Changes to a minibinder against baculoviral IAP repeat containing 5b

The target is baculoviral IAP repeat containing 5b from Osteoglossocephalai.

Target sequence: MASIEVLTERFSTHEKMYCQDLREQSFADWPFREECNCTPEKMAKAGFVHCPSQNEPDVACCFFCLIELEGWEPDDDPWTEHAKRSPNCGFLSMKKIFNELTVSEFFILEKERLKVFIRKVCHKKMAQLRDDMNHVLEGLKSQLETL

Starting binder sequence: NDDDDVSDDELDLVKSLFKGLSKVKQRAVKAAVRIANELIDVDDDDDDDDDKEKKLMKKFDKVLDKVDIEVLKLIALILKNPIIMKKFIKYYLN

A model of the two together, with the target as the first chain:
């Protein structure tokens, strides 16, 4: 799961990723190129940006909802996998391509993308606090057992 | 030590943006940060915690839905940095 710093960087850099051509360009090192369903073109069409790490060459992230998917197989359909895993994604609900958006429509989408980011940041903070509290409680239990 | 490395410039920016908002918008920022802080503190060992978390998230979404992008950007700026969030709560929430 991506850290808050990684989420923040992705949110900031993904504003330009409304452009499908830029999303497709991110898949230059994507392992599935021919004789498969999850080609760079189909990945980009489904809203994904390639987000590889040293150990995970097949990580893709949606620029809008920030969902991160990995473990791709050649027969996977990117749109279907995105809709299954993030059914409320505002990108999947878009009825126009980016170049056809009015300024007002664009700001509505950006407001929604920002709300998604805020929710993920809040959820990540909750998970971190729970982990920190568990470590403190285990330490206290050890101290009490030695008395 | 490293948690004191937050730029005074970023905190000053948050204060300036907040003070420049109307009082209605200031109340919305405070409400959002207060609800987010309550969500962070929800105890998940209690059977009622799932309902409490869902209720708080719904309230949070209602606040976020009512505000414009200017206010949302300030809320995001506060919440993404735990040091700024802690100082904002101290300075503006009692």
């Amino acid at each position: 799961m991506a850290s808050i710093e990684v989420l923040t960087e992705r949110f900031s850099t993904h504003e330009k990723m409304y452009c499908q051509d830029l999303r497709e360009q991110s898949f230059a090192d994507w392992p599935f190129r021919e004789e498969c369903n999850c080609t760079p073109e189909k990945m980009a069409k489904a809203g994904f940006v390639h987000c590889p790490s040293q150990n995970e060459p097949d990580v893709a992230c949606c620029f809008f909802c920030l969902i991160e998917l990995e473990g791709w197989e050649p027969d996977d359909d990117p749109w279907t996998e995105h809709a299954k895993r993030s059914p409320n994604c505002g990108f999947l609900s878009m009825k126009k391509i980016f170049n056809e958006l009015t300024v007002s429509e664009f700001f509505i989408l950006e407001k929604e993308r920002l709300k998604v980011f805020i929710r993920k940041v809040c959820h990540k903070k909750m998970a971190q606090l729970r982990d920190d509290m568990n470590h403190v409680l285990e330490g206290l239990k050890s101290q009490l057992e030695t008395l | 030590n490293d948690d004191d490395d937050v730029s005074d410039d970023e905190l000053d920016l948050v204060k300036s943006l907040f003070k420049g908002l109307s009082k209605v918008k200031q109340r919305a920022v405070k409400a959002a940060v207060r609800i987010a802080n309550e969500l962070i503190d929800v105890d998940d060992d209690d059977d009622d915690d799932d309902d409490k978390e869902k209720k708080l998230m719904k309230k949070f979404d209602k606040v976020l839905d009512k505000v414009d992008i200017e206010v949302l950007k300030l809320i995001a700026l506060i919440l993404k940095n735990p040091i700024i969030m802690k100082k904002f709560i101290k300075y503006y929430l009692n």

All structures and binding effects described here are inferred by computation, and none has been measured.

Step 1. F60Y ranks worse than the starting design, which remains the parent. Phe60, in the binder's helix 3, rests against target Ile118, while with tyrosine the model cannot place the binder reliably. The only addition is a hydroxyl, which may be hard to accommodate beside a nonpolar side chain.

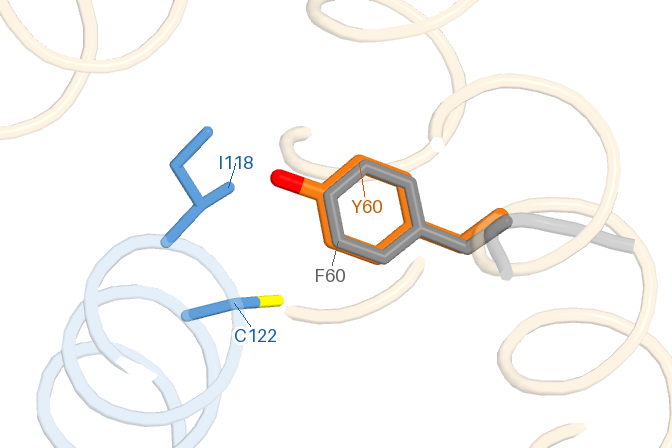
F60Y near target Ile118 and Cys122, with the old side chain gray, the new one orange and the target's residues blue. Here and below, any dashes link polar atoms that lie close in one sampled model; the text follows the consensus of the predictions, so the two can differ.

Step 2. I40A leaves the ranking essentially unchanged and is not kept. Ile40, in binder helix 2, lies against target Lys125 and Leu129, whereas alanine only grazes target Met126 and Leu129. Since so much side chain can go at no clear cost, isoleucine probably contributes little here.

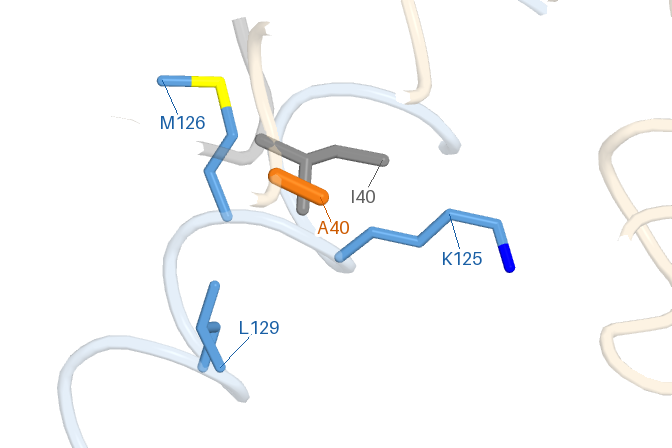
I40A with target Lys125, Met126 and Leu129.

Step 3. L79A is predicted to impair binding, and the parent stays. Leu79, in binder helix 4, has a backbone hydrogen bond with target Lys125; the alanine variant has no dependable bound arrangement. Alanine offers the same backbone groups, so the loss more likely comes from missing nonpolar bulk, which may support this part of the binder.

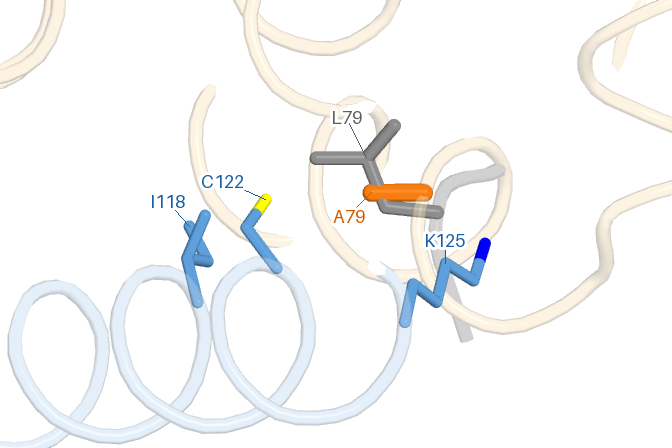
L79A with target Ile118, Cys122 and Lys125.

Step 4. V67D ranks about level with the parent and is set aside. Val67 sits in the binder loop between helices 3 and 4, and its backbone hydrogen bond to target Lys111 survives with aspartate, as suits a bond made by the main chain. Binder Ile69 loses its contact with target Glu110, without an evident penalty.

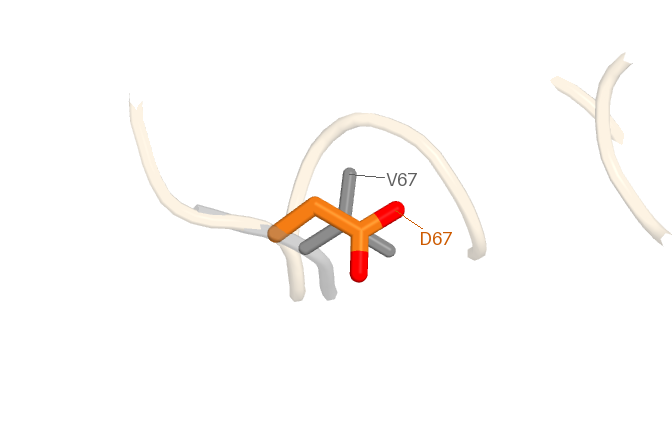
V67D, with no target residue near enough to be drawn.

Step 5. With L72K the binder is less likely to bind, by the model, so the leucine stays. Leu72, in binder helix 4, nestles among target Lys111, Leu114, Lys115 and Ile118. The variant's placement is uncertain. A charged group is probably a poor fit for a site lined by aliphatic residues and the hydrocarbon stems of lysines.

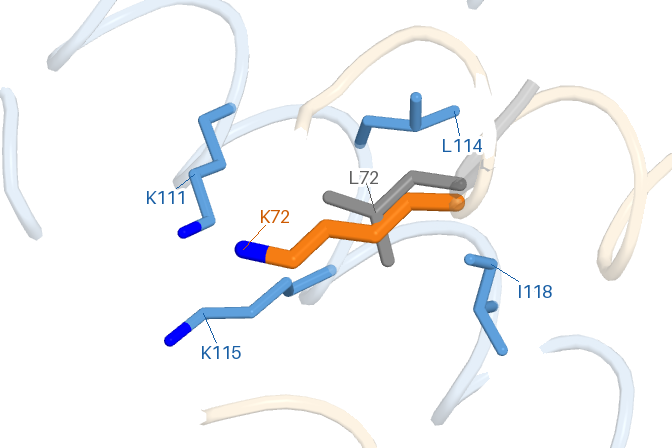
L72K laid onto the earlier design's pose, with target Lys111, Leu114, Lys115 and Ile118.

Step 6. D61I is predicted to destabilize the complex and is dropped. Asp61, in binder helix 3, forms a salt bridge with target Arg119. Isoleucine has no charge to offer the arginine, which may be why the model no longer settles on a binding mode.

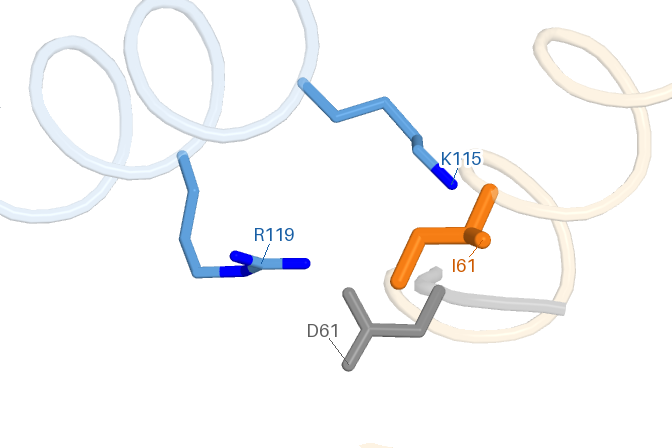
D61I with target Lys115 and Arg119.

Step 7. L79V makes no appreciable difference to predicted binding, and the parent is retained. Binder Val79 keeps the backbone hydrogen bond with target Lys125 that leucine has. Read alongside the alanine result, this suggests that the position needs some branched, nonpolar volume, and that valine supplies enough.

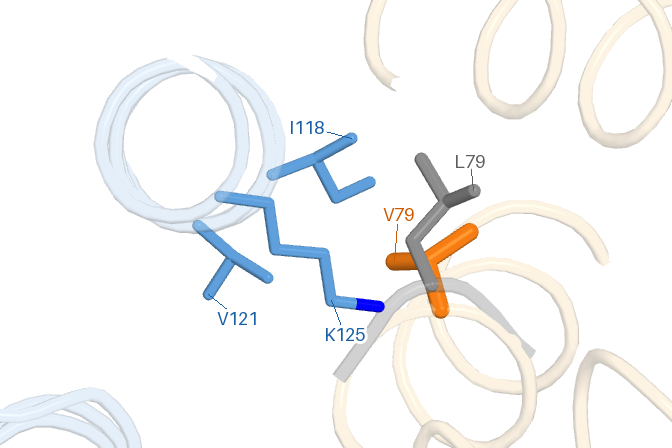
L79V with target Ile118, Val121 and Lys125.

Step 8. E53Y ranks about the same as the parent and is not adopted. Glu53, in binder helix 3, touches target Met126 and forms a salt bridge with target Arg130. Tyrosine keeps the methionine contact but gives up the bridge, while binder Met85 gains a contact with target Lys125. Either the gain offsets the loss or this bridge is worth little.

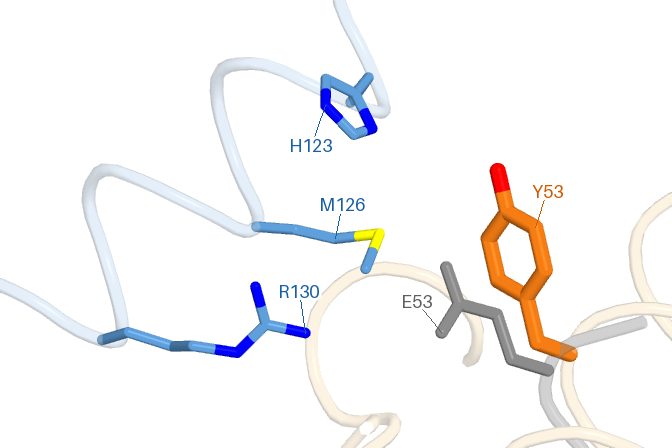
E53Y with target His123, Met126 and Arg130.

Step 9. L64S is expected to give a weaker binder, so the parent stands. Leu64, in binder helix 3, sits against target Lys115 and Ile118, and with serine no trustworthy complex emerges. A short, polar side chain probably cannot cover the nonpolar surface that leucine reaches.

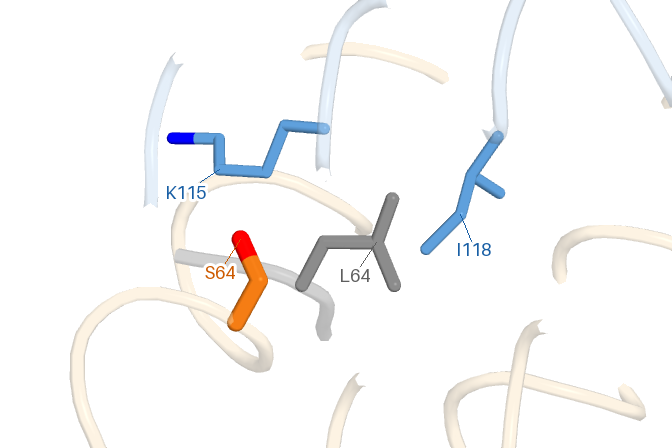
L64S with target Lys115 and Ile118.

Step 10. D65Q ranks worse and is discarded. Asp65, in binder helix 3, has a backbone hydrogen bond with target Lys111 and a salt bridge with target Lys115. The model is unsure how the variant docks. Glutamine can still form hydrogen bonds but is neutral and longer, so the lost charge pairing is a plausible cause.

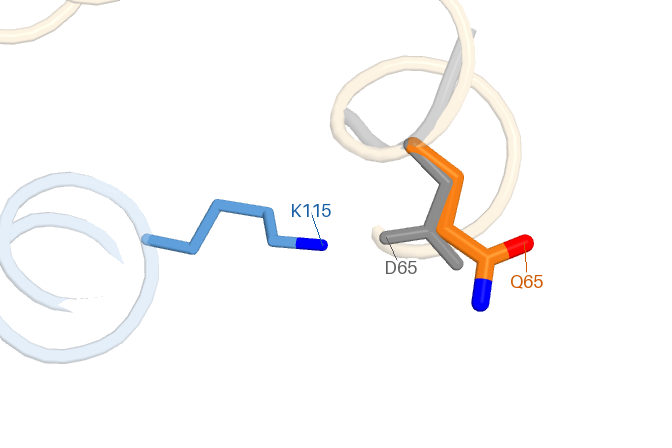
D65Q with target Lys115.

Step 11. D43A is predicted to improve binding, and this variant becomes the parent. Neither aspartate nor alanine at this position in binder helix 2 makes a consistent contact with the target, so the contacts do not explain the gain. Alanine favors helices more than aspartate does and removes a charge from a very acidic stretch of the binder; either effect might help.

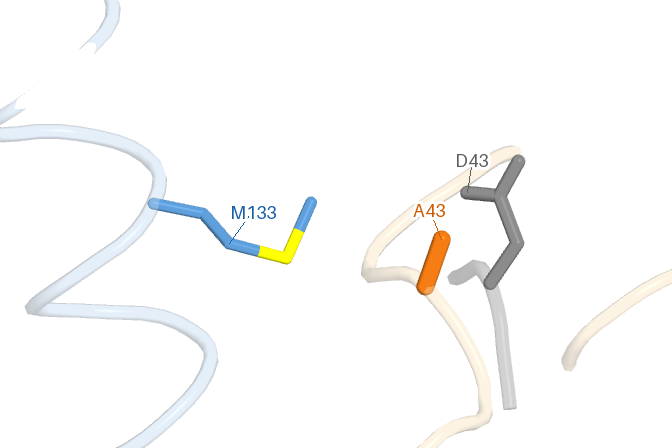
D43A with target Met133.

Step 12. L64V ranks far worse than the new parent, which is kept. Binder Leu64 meets target Lys115 and Ile118, but the valine variant cannot be positioned with any certainty. Valine is nonpolar, so hydrophobicity alone appears insufficient. Like serine, it is shorter than leucine and less favorable in a helix, which points to reach and shape as the requirements.

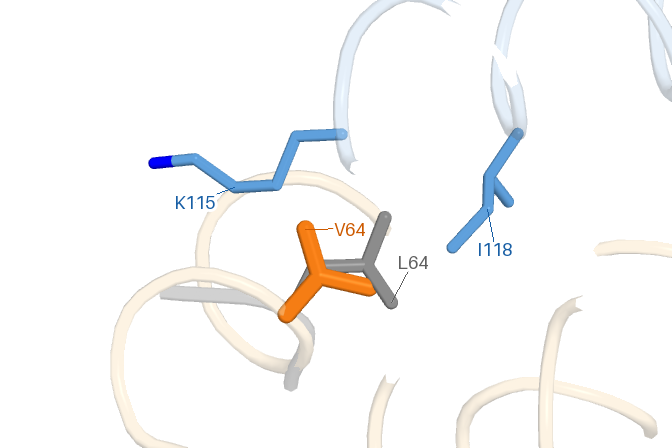
L64V with target Lys115 and Ile118.

Step 13. The model makes D61Y less likely to bind, and the change is rejected. In the parent, binder Asp61 both lies against target Arg119 and forms a salt bridge with it. Tyrosine could in principle stack on an arginine, yet the bound arrangement becomes doubtful. Both replacements tried here are bulkier and uncharged, consistent with a preference for a compact acid.

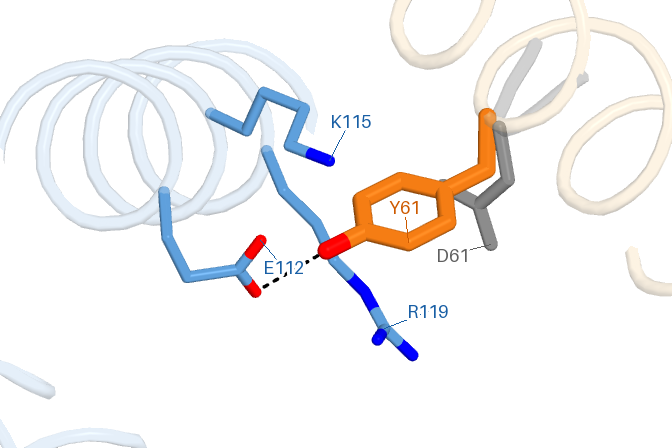
D61Y with target Glu112, Lys115 and Arg119.

Step 14. F60I is predicted to impair binding and is not carried forward. Binder Phe60 contacts target Ile118, whereas isoleucine only brushes target Cys122. Binder Asp65 also loses its backbone hydrogen bond with target Lys111. With tyrosine disfavored too, the site seems to want a flat aromatic ring without a polar tip.

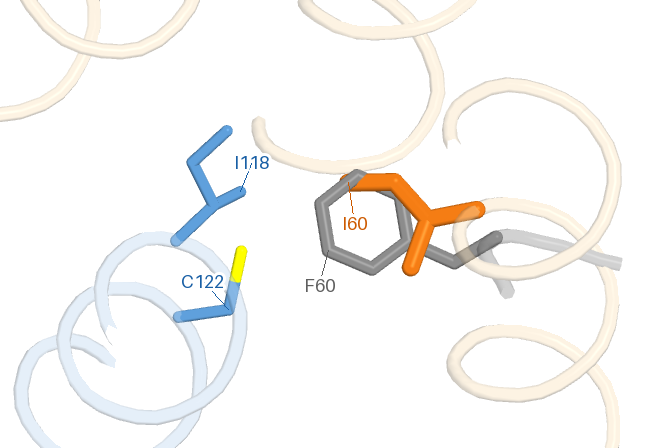
F60I with target Ile118 and Cys122.

Step 15. L72E is expected to make a much weaker binder, and the parent holds. Binder Leu72 fits among target Lys111, Leu114, Lys115 and Ile118, while glutamate leaves the model without a credible docking. The neighboring lysines might seem to invite an acid, but both signs of charge now rank worse here. The site probably depends on nonpolar packing.

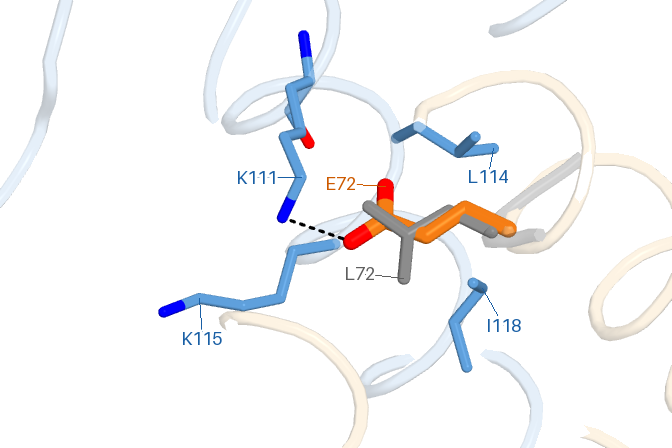
L72E with target Lys111, Leu114, Lys115 and Ile118.

Step 16. A36L has no clear effect on the ranking, so the alanine stays. In binder helix 2, Ala36 only skims target Cys122, and leucine makes fuller contact with it. Binder Leu79 also comes up against target Ile118, Val121 and Cys122, while binder Ile40 loses target Lys125. The added contacts may reflect a rearrangement more than a better fit.

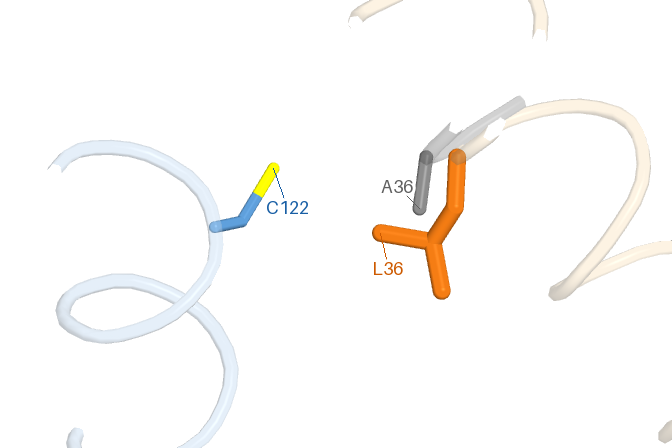
A36L with target Cys122.

Step 17. M57F ranks better and joins D43A in the parent. Met57, in binder helix 3, touches target His123 in the previous parent. Phenylalanine keeps that contact and extends to target Arg119, Cys122 and Met126. A broad, rigid ring probably covers this stretch of helix better than a flexible methionine, and aromatic rings generally pair well with sulfur-containing side chains.

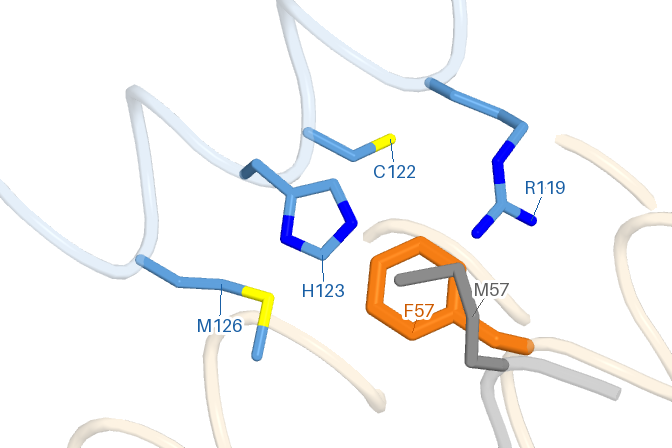
M57F with target Arg119, Cys122, His123 and Met126.

Step 18. I40F is predicted to stabilize the complex and is carried forward. In the parent, binder Ile40 contacts target Lys125, while phenylalanine spans target Cys122, Lys125, Met126 and Leu129. Binder Ala43 now meets target Leu129, and binder Leu79 loses its backbone hydrogen bond with target Lys125. Together with the neutral alanine result, this suggests that isoleucine underuses a largely nonpolar patch that a ring can fill.

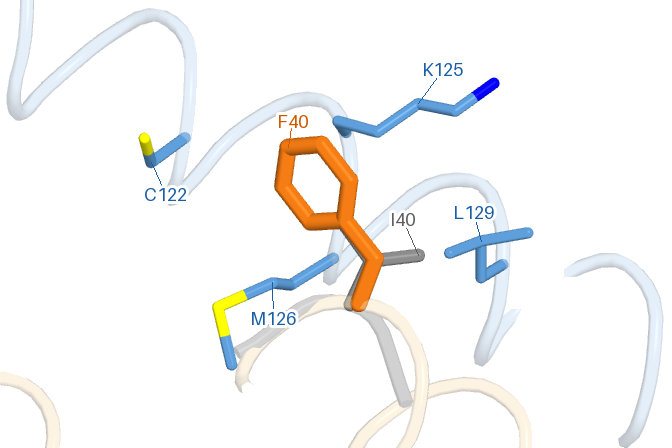
I40F with target Cys122, Lys125, Met126 and Leu129.

The best design overall is I40F/D43A/M57F. It ranks far better than the starting design, and the model is confident in its interface.

Final binder sequence: NDDDDVSDDELDLVKSLFKGLSKVKQRAVKAAVRIANELFDVADDDDDDDDKEKKLFKKFDKVLDKVDIEVLKLIALILKNPIIMKKFIKYYLN

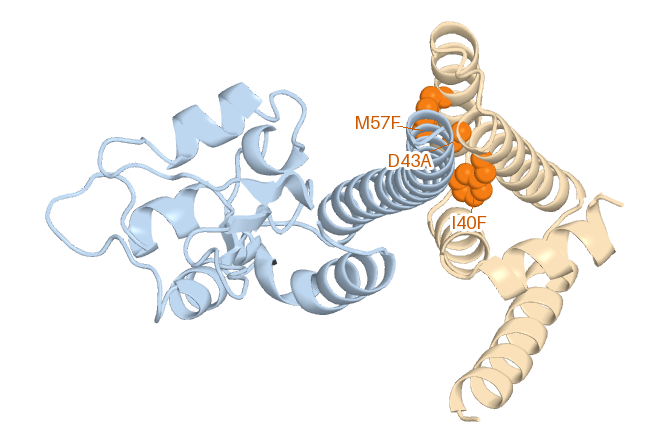
The whole final complex, with the target pale blue, the binder pale orange and the side chains that differ from the start as orange spheres.

The predictions favor a binder that covers the target's helical face from Glu110 to Arg130 with closely fitting nonpolar side chains. At one end, they favor leucine at binder positions 64 and 72, both against target Lys115 and Ile118, and phenylalanine at 60, against target Ile118 and Cys122. Binder Ile69, Lys73, Ile75 and Ala76 extend this surface in the final model, though no step tests them.

Toward the other end, aromatic rings are favored. In the final model, binder Phe40 covers target Cys122, Lys125, Met126 and Leu129, and binder Phe57 lies against target His123 and Met126. Alanine is preferred to aspartate at binder position 43, which ends up beside target Met126, Leu129 and Arg130.

The predictions also favor keeping binder Asp61 and Asp65, paired with target Arg119 and Lys115. The salt bridge from binder Glu53 to target Arg130 looks more dispensable. Binder position 67 tolerates aspartate, position 36 tolerates leucine, and position 79 accepts valine as well as leucine.

The changes to avoid, by the model, are a charge of either sign at binder position 72, a shorter side chain at 64, tyrosine or isoleucine at 60, neutral replacements for the acids at 61 and 65, and trimming 79 to alanine.